The target is a DUF1857-domain-containing protein from leotiomyceta.

Target sequence: MTVIYAAATAVVNPPGSELLISQDQLWEALELKRTQRFLAVIDTCEVLEDIDDTILREVKFKDGGGKFKAPVIGKTVQERVTHHAPISSTSGAGVEMFNVVGNTSRVLNIVSTGANPGELYLTFTFEWDHPEIEKGSAEELAKQIQYQASAPAGLAGTLGKIREMVKAGELGGSIIPSEAKPPSSSNRNSMELVQV

Starting antibody Fv, with heavy and light chains each numbered sequentially: VH: EVQLVESGGGLVQPGGSLRLSCAASGFTFSLYHMNWVRQAPGKGLEWVGFIRSKRRGETTEYSTSVKGRFTISRDNSKNTLYLQMNSLRAEDTAVYYCARAGFLLYLEFWGQGTLVTVSS VL: DIQMTQSPSSLSASVGDRVTITCRASSSVNSVHWYQQKPGKAPKLLIYDTFSLQSGVPSRFSGSGSGTDYTLTISSLQPEDFATYYCQQFENKVYTFGQGTKLEIK

All structures and binding outcomes here come from computation rather than measurement.

Step 1 pairs heavy Arg55Asn with light Ser28Glu, and the design ranks lower. In the starting design, heavy Arg55 in CDR-H2 forms a salt bridge with target Asp50, while light Ser28 in CDR-L1 rests against target Lys75. The variant cannot be placed reliably on the target, so its contacts are unknown. Neutral asparagine cannot keep a salt bridge, which may explain the decline, though either substitution could contribute. Neither is kept.

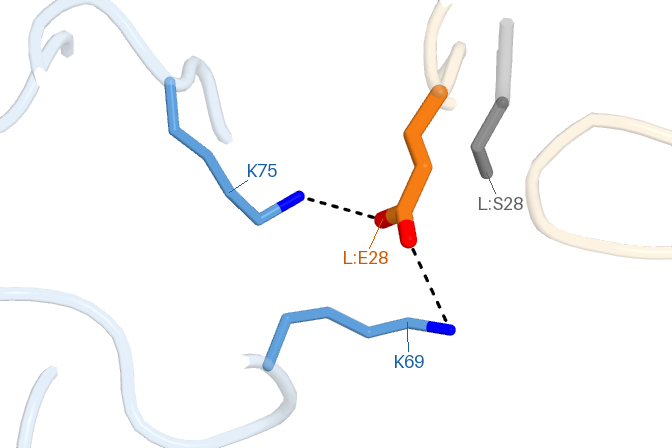
Light Ser28Glu is shown with target Lys69 and Lys75, the old side chain in gray, the new in orange and target residues in blue. Only one of the repeated predictions is pictured each time, with dashes for its possible hydrogen bonds; the text follows the consensus of the predictions, so the two can differ.

Step 2 combines heavy Leu104Ser and light Asn92Phe, and ranks far worse than the start. Heavy Leu104 in CDR-H3 originally meets target Leu56, and light Asn92 in CDR-L3 hydrogen-bonds through its backbone to target Glu58. No dependable complex emerges for the variant. Serine offers little hydrophobic surface and phenylalanine may crowd its loop, but their effects cannot be separated.

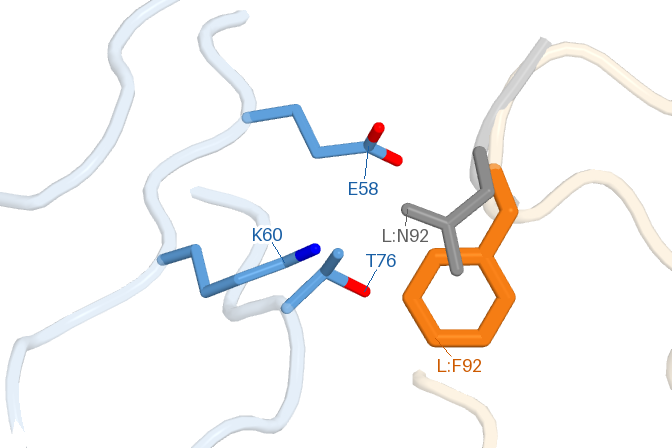
Light Asn92Phe is overlaid on the earlier pose beside target Glu58, Lys60 and Thr76.

Step 3 makes light Phe90Leu alone, and the modelled interaction gets much weaker. This CDR-L3 phenylalanine lies against target Leu48, with its backbone hydrogen-bonded to target Gln78. With leucine, the antibody's placement becomes uncertain. Both side chains are hydrophobic, so the size or flat shape of the ring appears to matter.

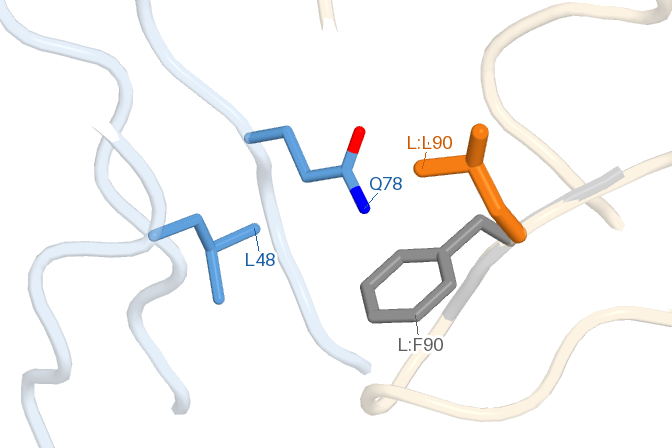
Light Phe90Leu is overlaid on the earlier pose with target Leu48 and Gln78.

In step 4, heavy Leu105His with light Phe90Ile is expected to hurt greatly. Both original residues touch target Leu48, one from CDR-H3 and the other from CDR-L3. The variant has no trustworthy pose, but a more polar histidine and a smaller, branched isoleucine could each disturb this shared hydrophobic patch.

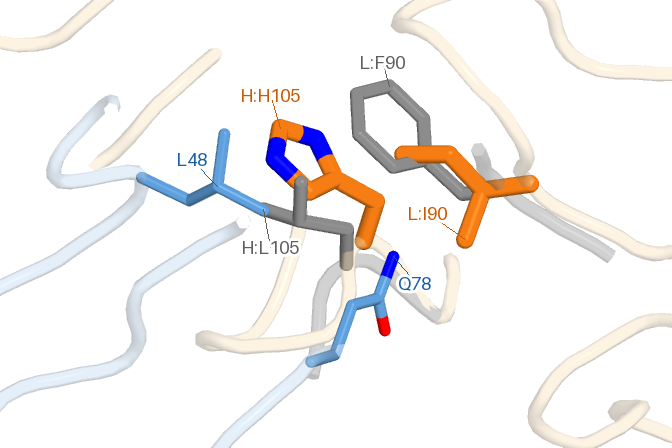
Light Phe90Ile and heavy Leu105His are superimposed on the earlier pose near target Leu48 and Gln78.

Step 5 introduces heavy Phe103Tyr, which ranks far lower. The original CDR-H3 ring nestles among target Glu49, Ile51, Thr54, Ile55, Leu56 and Arg80. Tyrosine adds only a hydroxyl, yet the model no longer settles on a binding arrangement. The site may lack room for that group, or a partner to repay the cost of removing it from water.

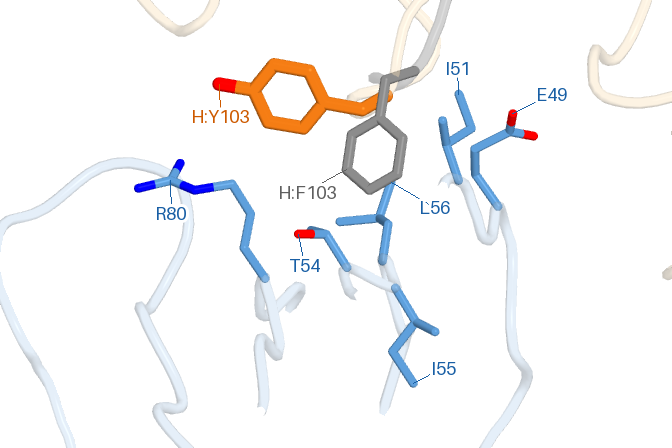
Heavy Phe103Tyr appears among target Glu49, Ile51, Thr54, Ile55, Leu56 and Arg80.

Step 6 tries heavy Arg56Tyr with light Glu91Ser, and the modelled interaction weakens sharply. Heavy Arg56 in CDR-H2 touches target Val47 and pairs with target Asp50, while light Glu91 in CDR-L3 hydrogen-bonds to target Thr76. The new contacts are unresolved. Tyrosine gives up a charge suited to this acidic strand, and serine may be too short for the hydrogen bond.

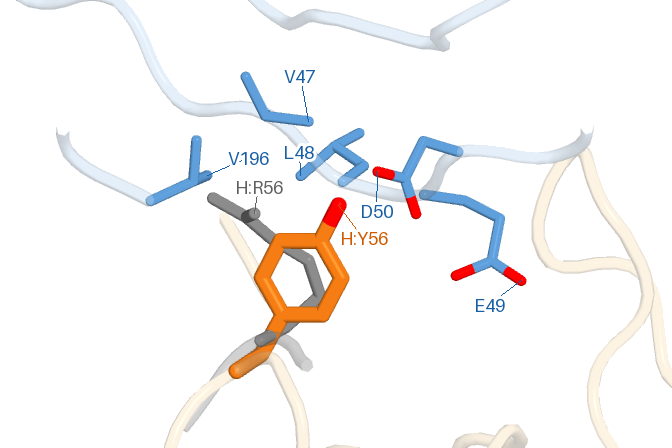
Heavy Arg56Tyr is drawn with target residues including Val47, Leu48, Glu49 and Asp50.

With light Phe90Gly, step 7 ranks far worse. Glycine could in principle keep the backbone hydrogen bond to target Gln78, but it has no side chain to cover target Leu48. No convincing complex is predicted, again suggesting that the ring matters.

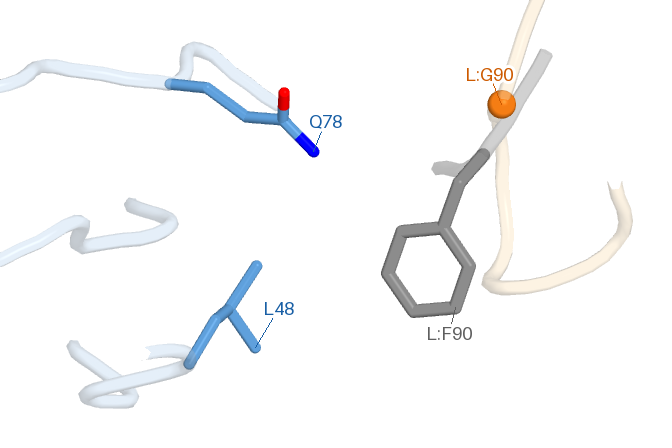
Light Phe90Gly is shown beside target Leu48 and Gln78.

Step 8 brings together heavy Phe103Glu and light Asn92Arg, a pair expected to hurt severely. The variant's position on the target is uncertain. Glutamate replaces a well-packed ring with a negative charge near target Glu49, a plausible source of trouble. Arginine might complement target Glu58, which the backbone of light Asn92 contacts, but its own effect is hidden in the pair.

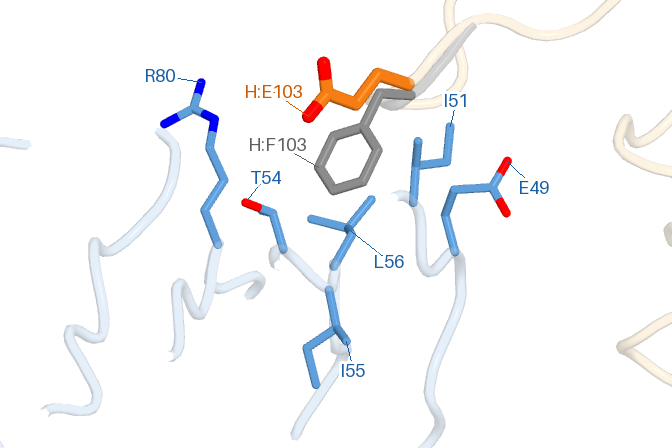
Heavy Phe103Glu is laid onto the earlier pose among target Glu49, Ile51, Thr54, Ile55, Leu56 and Arg80.

Step 9 makes light Asn30Arg and light Asp49Trp, and ranks much lower. Light Asn30 in CDR-L1 originally hydrogen-bonds to the backbone of target Gln78 and touches target Val101, while light Asp49 in CDR-L2 forms a salt bridge with target Arg80. No reliable pose results, possibly because the pair removes that bridge while adding bulk and positive charge. The starting design remains the best design so far.

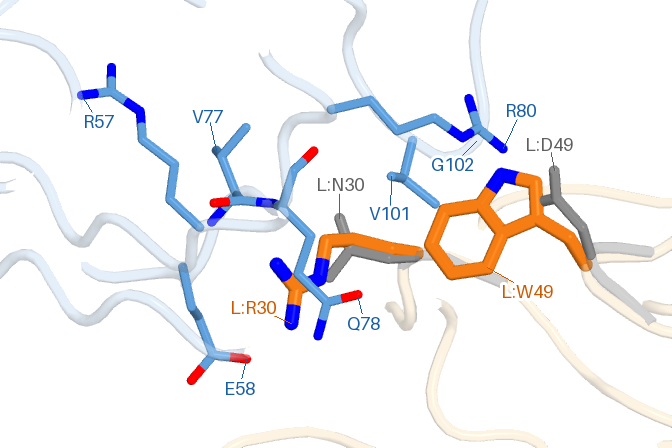
Light Asn30Arg and Asp49Trp are overlaid on the earlier pose with target residues including Gln78, Arg80 and Val101.

Step 10 combines light Asn92Ser and light Lys93Arg in CDR-L3, and the modelled interaction gets stronger. Serine preserves the backbone hydrogen bond to target Glu58. Where lysine only grazes target Glu46 and Glu58, arginine lies against Glu46 and forms a salt bridge with it. Light Ser28 also gains a hydrogen bond to target Lys75. Arginine's broad, charged tip is a likely contributor, although it is not tested alone. Both substitutions are carried forward.

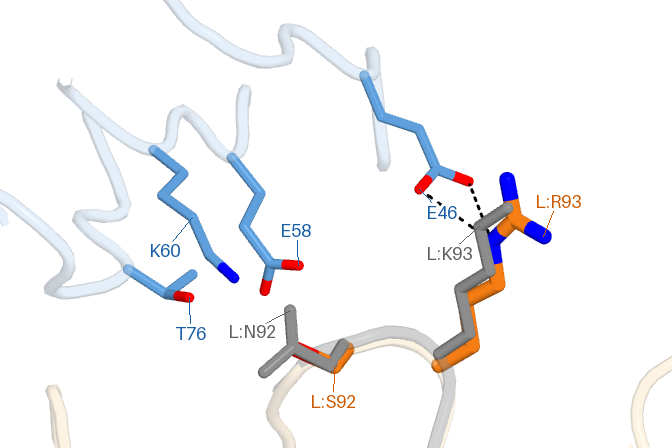
Light Asn92Ser and Lys93Arg appear with target Glu46, Glu58, Lys60 and Thr76.

Step 11 adds light Glu91Gln, which ranks higher than the best design so far. Glutamine stays against target Thr76 but loses glutamate's hydrogen bond to it, and the bond from light Ser28 to target Lys75 disappears too. These contacts do not explain the gain. Removing a negative charge near an acidic surface is one possible reason. The substitution is kept.

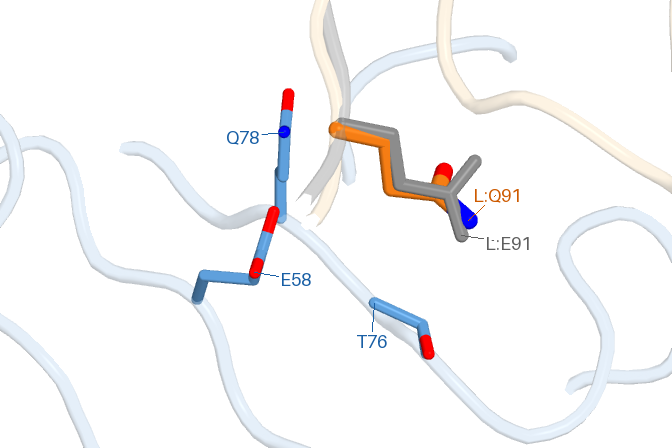
Light Glu91Gln is drawn beside target Glu58, Thr76 and Gln78.

In step 12, heavy His33Tyr with heavy Phe103Gln ranks far worse. The CDR-H1 tyrosine keeps histidine's hydrogen bond to the backbone of target Leu48 and adds packing against target Leu48 and Glu49, while heavy Tyr32 now meets target Ile51. Glutamine, however, only skims the patch that heavy Phe103 covers. Losing the ring probably outweighs the added contacts, in keeping with the other replacements there. The pair is discarded.

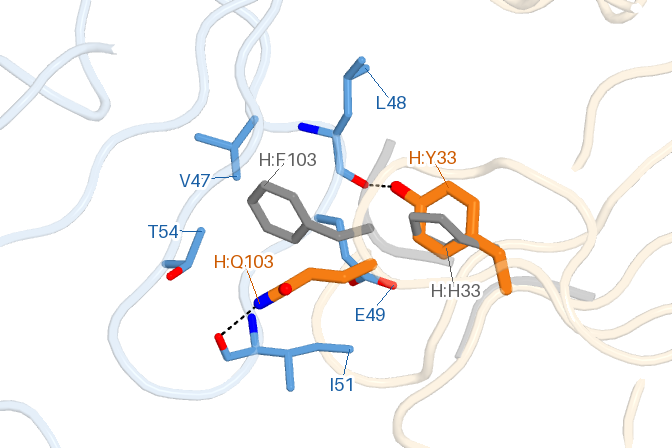
Heavy Phe103Gln and His33Tyr are shown with target Val47, Leu48, Glu49, Ile51 and Thr54, with the old binder laid onto the new pose.

Step 13 tries heavy Leu31Val and light Asn30Thr, and the ranking is essentially unchanged. In CDR-H1, valine trades leucine's faint contact with target Glu49 for packing against target Ile51. Threonine keeps contact with target Gln78 and exchanges target Val101 for Val77. These modest changes seem to redistribute contacts without net benefit, and neither is adopted.

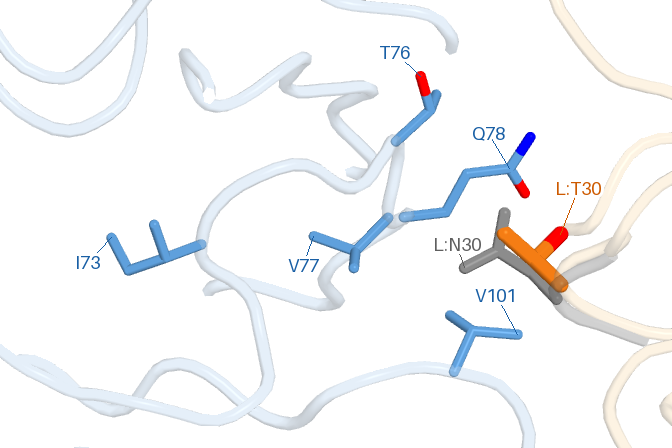
Light Asn30Thr appears with target residues including Val77, Gln78 and Val101.

Step 14 pairs heavy Leu31Asp with light Phe90Tyr, and is expected to help. Aspartate, like leucine, only brushes target Glu49. Tyrosine keeps both the packing against target Leu48 and the backbone hydrogen bond to target Gln78, consistent with a need for an aromatic ring. Elsewhere, heavy Arg55 gains a salt bridge to target Glu49. The benefit may therefore be indirect, and it cannot be assigned to either substitution. Both are retained.

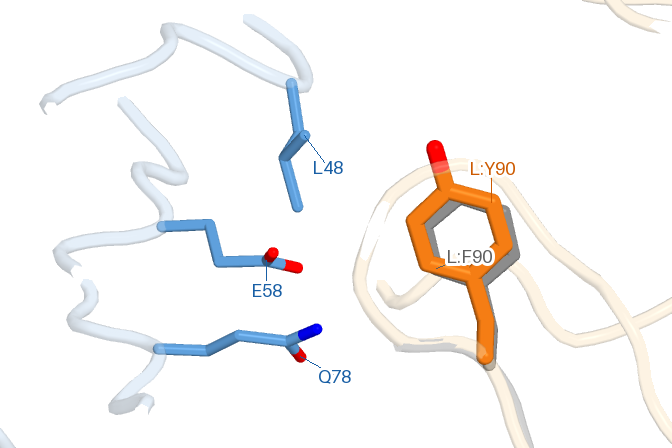
Light Phe90Tyr is shown with target Leu48, Glu58 and Gln78.

Step 15 makes heavy Leu104Trp, and the modelled interaction gets much weaker. In the best design so far, this leucine touches target Leu56 and Arg80. Tryptophan keeps only the Leu56 contact, and neighbouring heavy Phe103 loses its own contact with that residue. Light Asn30 regains a hydrogen bond to the backbone of target Gln78, but the bulky indole appears to cost more by disturbing CDR-H3 packing. Leucine stays.

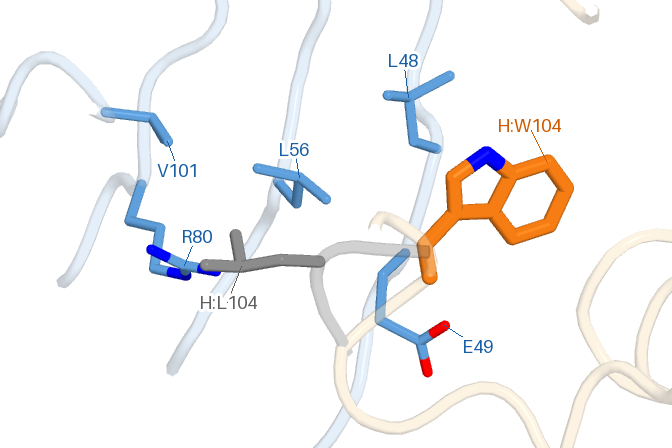
Heavy Leu104Trp is drawn among target Leu48, Glu49, Leu56, Arg80 and Val101.

The best design overall comes from step 14 and carries heavy Leu31Asp with light Phe90Tyr, Glu91Gln, Asn92Ser and Lys93Arg. It ranks far better than the start, and its interface is confidently predicted.

Final sequence: VH: EVQLVESGGGLVQPGGSLRLSCAASGFTFSDYHMNWVRQAPGKGLEWVGFIRSKRRGETTEYSTSVKGRFTISRDNSKNTLYLQMNSLRAEDTAVYYCARAGFLLYLEFWGQGTLVTVSS VL: DIQMTQSPSSLSASVGDRVTITCRASSSVNSVHWYQQKPGKAPKLLIYDTFSLQSGVPSRFSGSGSGTDYTLTISSLQPEDFATYYCQQYQSRVYTFGQGTKLEIK

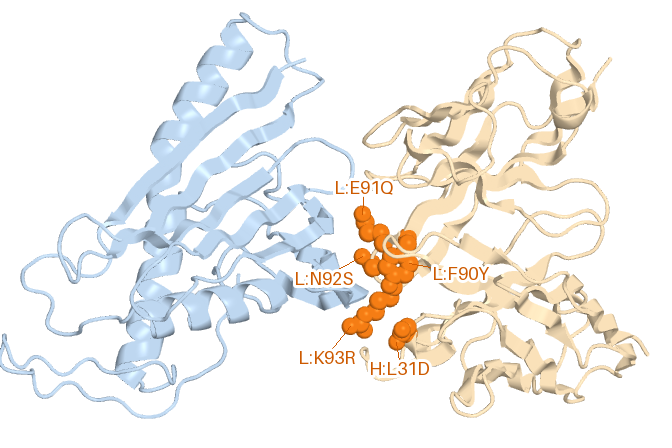
The whole final complex shows the target in pale blue and the binder in pale orange, with side chains that differ from the start as orange spheres.

Against this target, the predictions favor closely fitted hydrophobic packing on the strands, bordered by complementary charges. They favor phenylalanine at heavy 103 against target Ile51 and Leu56, leucine at heavy 104, and an aromatic ring at light 90, which shares target Leu48 with heavy Leu105. Single substitutions argue against adding a hydroxyl at heavy 103, enlarging heavy 104 to tryptophan, or removing the ring at light 90.

Around this centre, the favored design sets heavy Arg52 and light Arg93 against target Glu46, heavy Arg55 and Arg56 against the acidic patch of target Glu49 and Asp50, and light Asp49 against target Arg80. These charges look worth preserving, though none is tested alone. Light 91 is predicted to do better as neutral glutamine than as glutamate, while light 92 bonds through its backbone and appears well served by a small polar side chain.